# Reading a minibinder interface, one mutation at a time

The surface this binder covers is a patchwork of loops, strands and a stretch of helix, where aromatic side chains lie among polar and charged ones. It belongs to an L,D-TPase catalytic domain-containing protein, and the 80-residue minibinder meets it with a long loop and its second and third helices.

Target sequence: MRRSVLRFAPLLLLLVAAASAQDEPALPEIDFVRVDKSERTIRLFSQGRLVRVIERIQMGDPVGPKRFEGDRRTPEGLYEIDWANPESAYYLSLHVSYPSEEDRAFAAARGRSAGGMIMIHGQPNGLSQGRVPGDWTDGCIAVSNDEIEYLWQTVPDGTPIEIRP

Starting binder: SQEELVRALFAELERVAAEAAAAGDDDDGWDDGPAEGVDGEPPTPEERKKMSVFHRALRMFFPLFSAEEIKRLFREWAAR

A model of the two together, with the target as the first chain:
Amino acid sequence: MRRSVLRFAPLLLLLVAAASAQDEPALPEIDFVRVDKSERTIRLFSQGRLVRVIERIQMGDPVGPKRFEGDRRTPEGLYEIDWANPESAYYLSLHVSYPSEEDRAFAAARGRSAGGMIMIHGQPNGLSQGRVPGDWTDGCIAVSNDEIEYLWQTVPDGTPIEIRP
Amino acid sequence: SQEELVRALFAELERVAAEAAAAGDDDDGWDDGPAEGVDGEPPTPEERKKMSVFHRALRMFFPLFSAEEIKRLFREWAAR
């Protein structure tokens, strides 16, 4: 009966440790994400420590919080990264939990839809490297393909995300 | 071998799926709203559960699969 405790972690930890010893440092598990829209950064935290900064993130209209479908804005506030899409048109993507119930109520009070499907994603399929210039999304946050791979590897579903102006 | 890694991944997918089902925590009331121009139509709740299981299991296998392999393996998983 005590073997149930052992099945949770030991093999995984051994595999990660062996890979780290031979090739690259073990990948951290991120437990908090902060986007700063005006700085165009994503900061990744593990246990209160900043472990990575992603720079030059791209959006649609970078000024002001998303309120309505079609406004091309990126939400501001506290959300979760709640699921991941391996079949993105933009390589890989992570979903931000916009709209919240509050966001829906705000838009509905004004006869509008809040929109949805706000993602952090890579670049369009077919780009081998580099980036589409400038801000080109309809409210999602675009990063490089290597950066979305890192996020996919290190950010589990349910991780809180704060998006600041 | 690559075949052994794929078998290990699918064993882990089945294990994670069983844990998610045993937890019984699913809220089918989730509303994602209209898509804002990425990834086509929103996934169904059933598709989203497949994606969540896949993401959790696959994290233990990075960087052992290329991105193209990840997409192919997900399609096989989702078809089950």

Nothing here was measured in a lab: structures and outcomes alike are computer predictions. Each step compares one mutation with the template, the best design so far.

## 1. F62Y

Does F62Y weaken or strengthen the predicted association with the target? It does neither, and the template stays. In helix 2, F62 rests against the target's W152 and Q153. Tyrosine keeps Q153 and exchanges W152 for L27, perhaps an even trade.

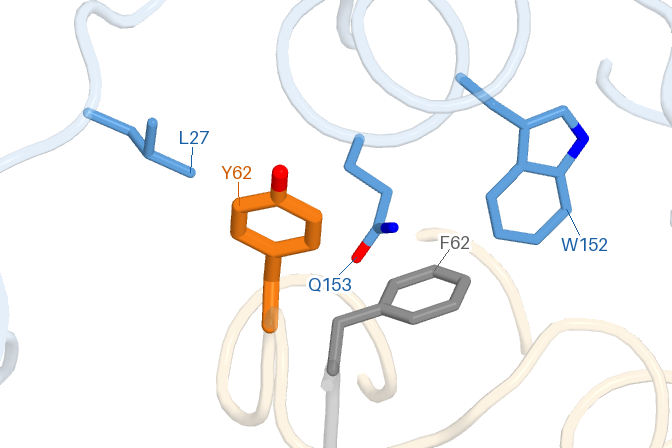
F62Y, with the old side chain in gray, the new one in orange, and target residues L27, W152 and Q153 in blue. Throughout, dashed lines are the polar contacts of just the one model drawn; only those that persist from model to model count as bonds in the text.

## 2. F54V

Is the F54V variant a weaker or stronger partner? Weaker, by prediction, so F54 stays. Its ring, on helix 2, lies against the target's P86 and W152. Valine only grazes P86 and is probably too short to fill this hydrophobic space.

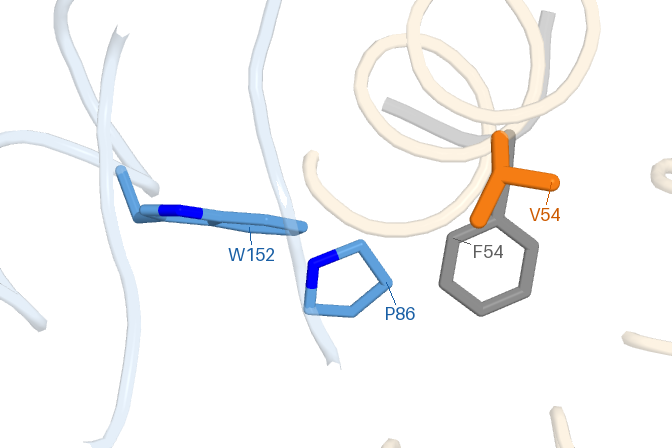
F54V beside target residues P86 and W152.

## 3. D31W

Does D31W reduce the binder's modelled affinity? No, it leaves it about as is, and is not adopted. Loop residue D31 forms a salt bridge and a backbone hydrogen bond with the target's R104, while tryptophan finds no lasting contact. That pairing therefore seems dispensable.

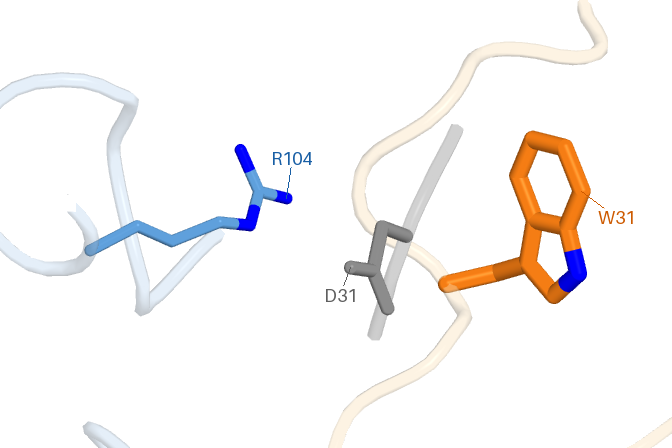
D31W beside target residue R104.

## 4. H55M

Does H55M reduce predicted binding? Yes, and the template keeps histidine. From helix 2, H55 nestles against the target's A84, W152 and P156, hydrogen-bonding to D157 and the W152 backbone. Methionine cannot donate such bonds, which may matter, but this variant's placement is too uncertain to interpret.

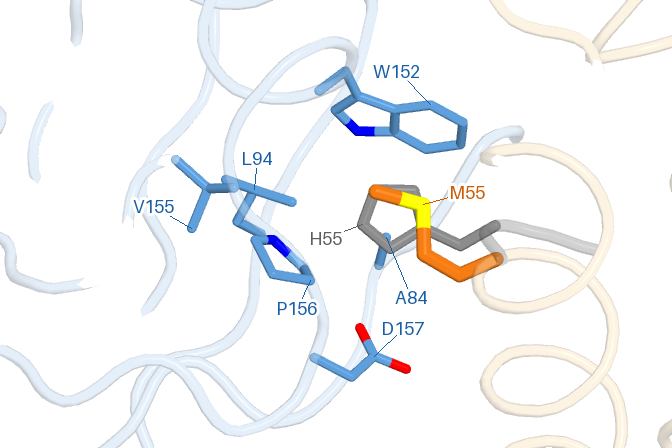
H55M among target residues A84, W152, P156 and D157.

## 5. M60P

What does M60P do to binding? It is predicted to enhance it, and the variant becomes the template. Neither residue at this helix 2 position holds a contact with the target. Elsewhere, the binder's K71 gains a hydrogen bond to the target's P86 backbone, while the binder's W30 and E36 lose some packing. Proline may reshape the helix, but the contacts do not explain the gain.

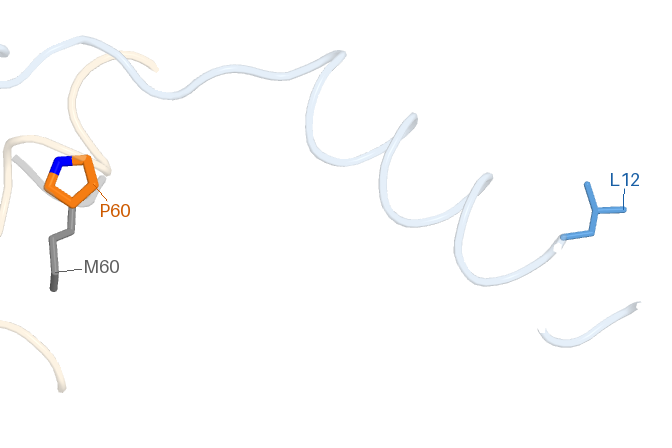
M60P with target residue L12.

## 6. V38G

Does V38G weaken or strengthen the computed association? It strengthens it, and joins M60P in the template. This loop valine leans on the target's M119, whereas glycine merely brushes A89 and Y90. With no added packing to account for the result, extra backbone freedom is one possible cause.

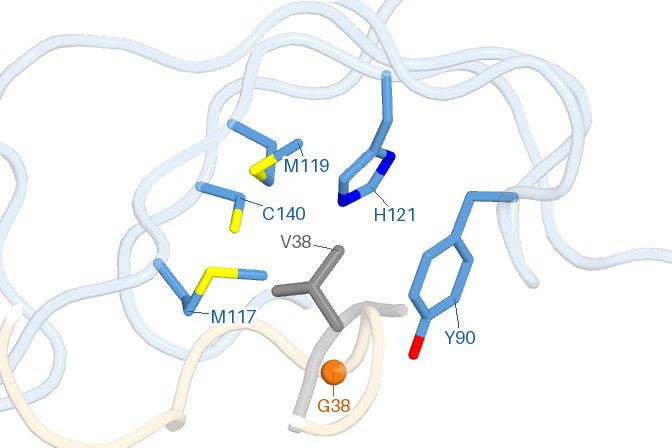
V38G near target residues Y90, M119, H121 and C140.

## 7. E36D

Is the E36D variant a weaker or stronger partner? Apparently neither, in the prediction, so E36 remains. Both acids reach from the binder's loop to form a salt bridge with the target's K66, touch E69 and hydrogen-bond to the G70 backbone. The shorter one seems adequate for the job.

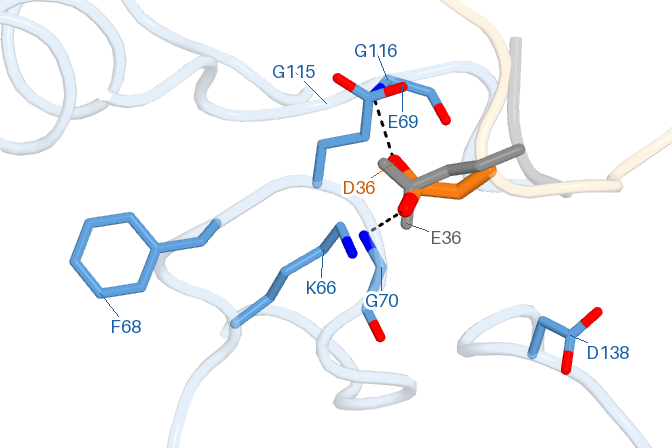
E36D among target residues K66, E69, G70 and G116.

## 8. F74Y

Does F74Y reduce the binder's expected affinity? Yes, and it is set aside. Either ring on helix 3 sits against the target's P86 and E87, though the binder's neighbouring R75 stops packing against E87. The added hydroxyl may be poorly accommodated, but the contacts give little explanation.

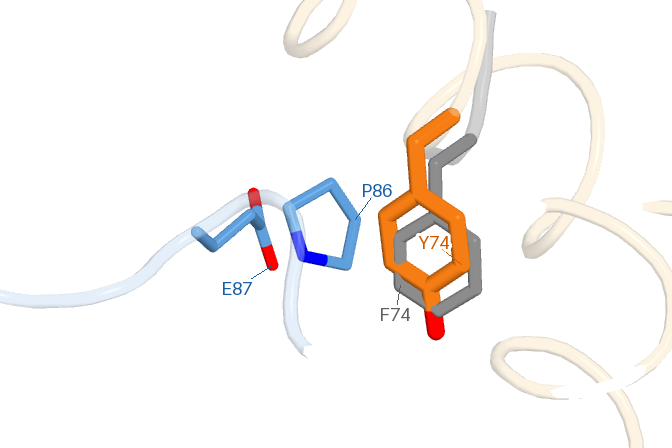
F74Y beside target residues P86 and E87.

## 9. H55K

Does H55K reduce modelled binding? Yes, so H55 stays. Lysine still touches the target's A84 and W152, forms a salt bridge with D157, and bonds to the backbone of V155 instead of W152. The binder's F54 and L58 both lose the target's W152, suggesting that the flexible cation unsettles packing along helix 2.

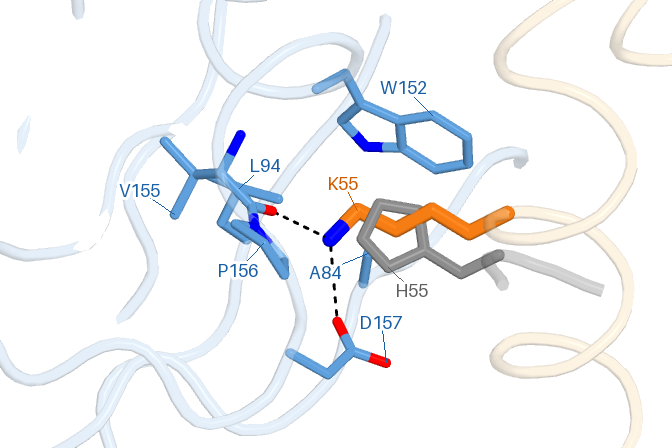
H55K among target residues A84, W152, V155 and D157.

## 10. H55R

What does H55R do to binding? It is predicted to impair it severely, and is discarded. Arginine keeps histidine's partners, now making a salt bridge with the target's D157 and an extra bond to the V155 backbone. Yet the binder's F54 again loses the target's W152. Histidine's compact, polar ring seems to offer a fit that added charge cannot replace.

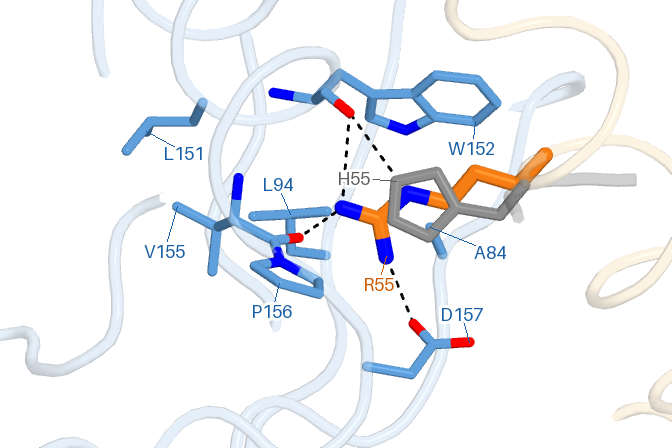
H55R among target residues A84, W152, V155 and D157.

## 11. D39E

Does D39E weaken or strengthen the predicted association? Neither, and the template is unchanged. Loop residue D39 hydrogen-bonds to the target's N85, S88, S93 and the A89 backbone. Glutamate gives up only the A89 bond, so this polar site appears to accept either carboxylate.

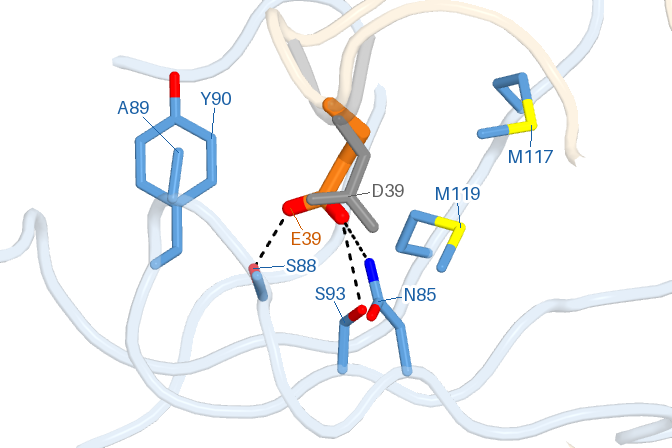
D39E among target residues N85, S88, A89 and S93.

## 12. P34Q

Is the P34Q variant a weaker or stronger partner? Neither, as modelled, so P34 remains. This loop proline lies against the target's E69 and G115, with a backbone hydrogen bond to G116. Glutamine retains only E69, which suggests that the other contacts can be spared.

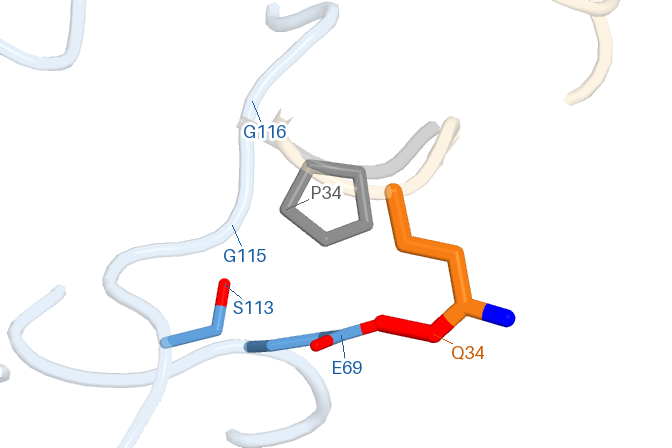
P34Q near target residues E69, G115 and G116.

## 13. P34G

Does P34G reduce the binder's computed affinity? Yes, and it is dropped. Glycine preserves the backbone bond to the target's G116 but loses E69 and G115, while the binder's F54 parts from the target's W152. Comparison with glutamine suggests that a side chain against E69 matters, or that glycine loosens this part of the loop too much.

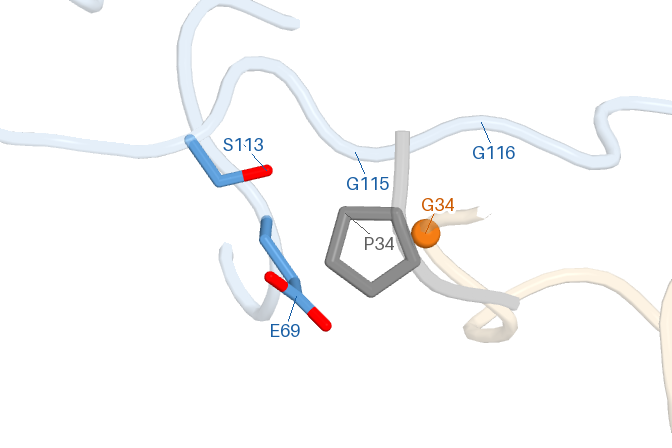
P34G near target residues E69, G115 and G116.

## 14. F62Y

Does F62Y reduce binding now that the template carries M60P/V38G? No, predicted binding holds, and F62 stays. Phenylalanine here contacts the target's L92, E149, W152 and Q153, while tyrosine again settles on L27 and Q153. The ring seems to have alternative resting places of similar value.

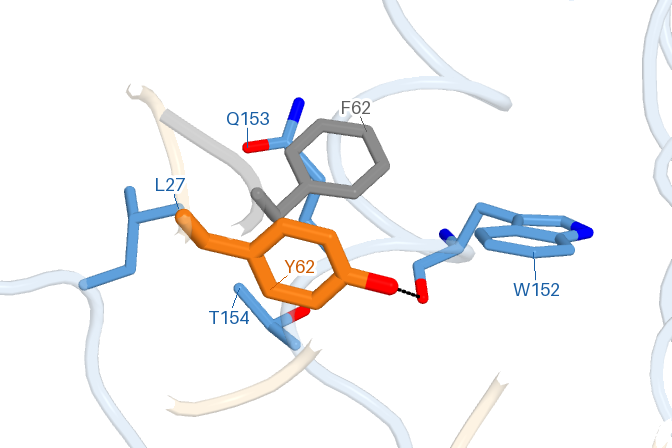
F62Y, with the old binder laid onto the new pose, near target residues L27, W152 and Q153.

## 15. E36W

What does E36W do to binding? It is expected to impair it, so the template keeps E36. Tryptophan abandons the target's K66, E69, G70 and G115 to lie against M117, and the binder's D39 loses its bond to the target's N85. Since aspartate is tolerated, lost charge or added bulk is the likely cost.

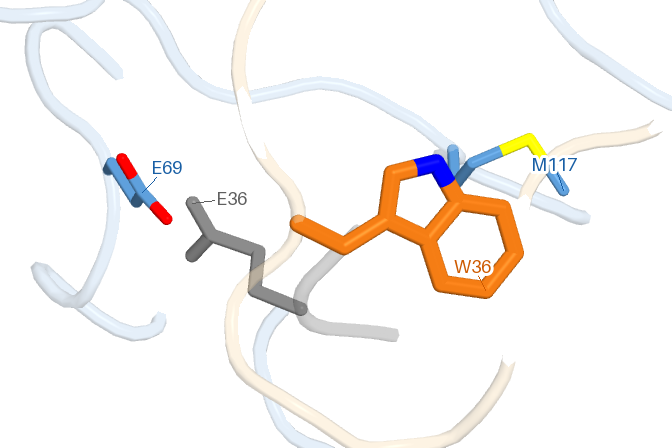
E36W, with the old binder laid onto the new pose, near target residues E69 and M117.

## 16. I70R

Does I70R weaken or strengthen the modelled association? It strengthens it, and is carried forward. On helix 3, isoleucine scarcely reaches the target's P86, whereas arginine hydrogen-bonds to Y91. The binder's H55 also regains the target's P156. A longer side chain with a polar tip plausibly reaches a partner that isoleucine cannot.

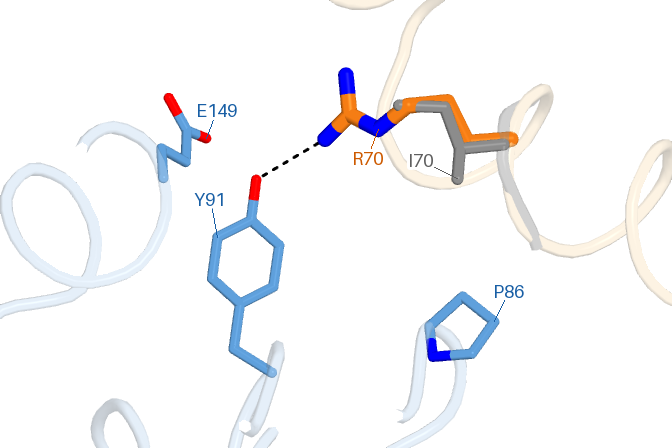
I70R near target residues P86, Y91 and E149.

## What this target wants from a binder

The best design overall is M60P/V38G/I70R, predicted to be a far better partner than the starting binder, with a confidently modelled interface.

Final binder: SQEELVRALFAELERVAAEAAAAGDDDDGWDDGPAEGGDGEPPTPEERKKMSVFHRALRPFFPLFSAEERKRLFREWAAR

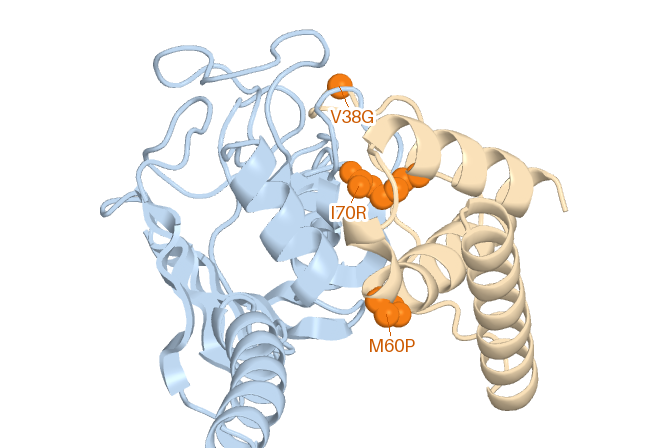
The whole final complex, with the target in pale blue, the binder in pale orange and the side chains changed by M60P/V38G/I70R as orange spheres.

On helix 2, the predictions favor histidine at binder position 55, hydrogen-bonded to the target's D157 and W152 backbone, and a large hydrophobic ring at 54. Together with the binder's L58 and F62, these surround the target's W152. Position 62 also accepts tyrosine, and proline is preferred to methionine at 60, for unclear reasons.

In the binder's loop, they favor an acid at 36 facing the target's K66, and glycine over valine at 38. Either acid serves at 39 among the target's N85, S88 and S93, and either proline or glutamine at 34. On helix 3, they favor arginine at 70, reaching the target's Y91, and phenylalanine at 74 against the target's P86 and E87.

The binder substitutions to avoid, by these predictions, are valine at 54, glycine at 34, tryptophan at 36, tyrosine at 74, and methionine, lysine or especially arginine at 55.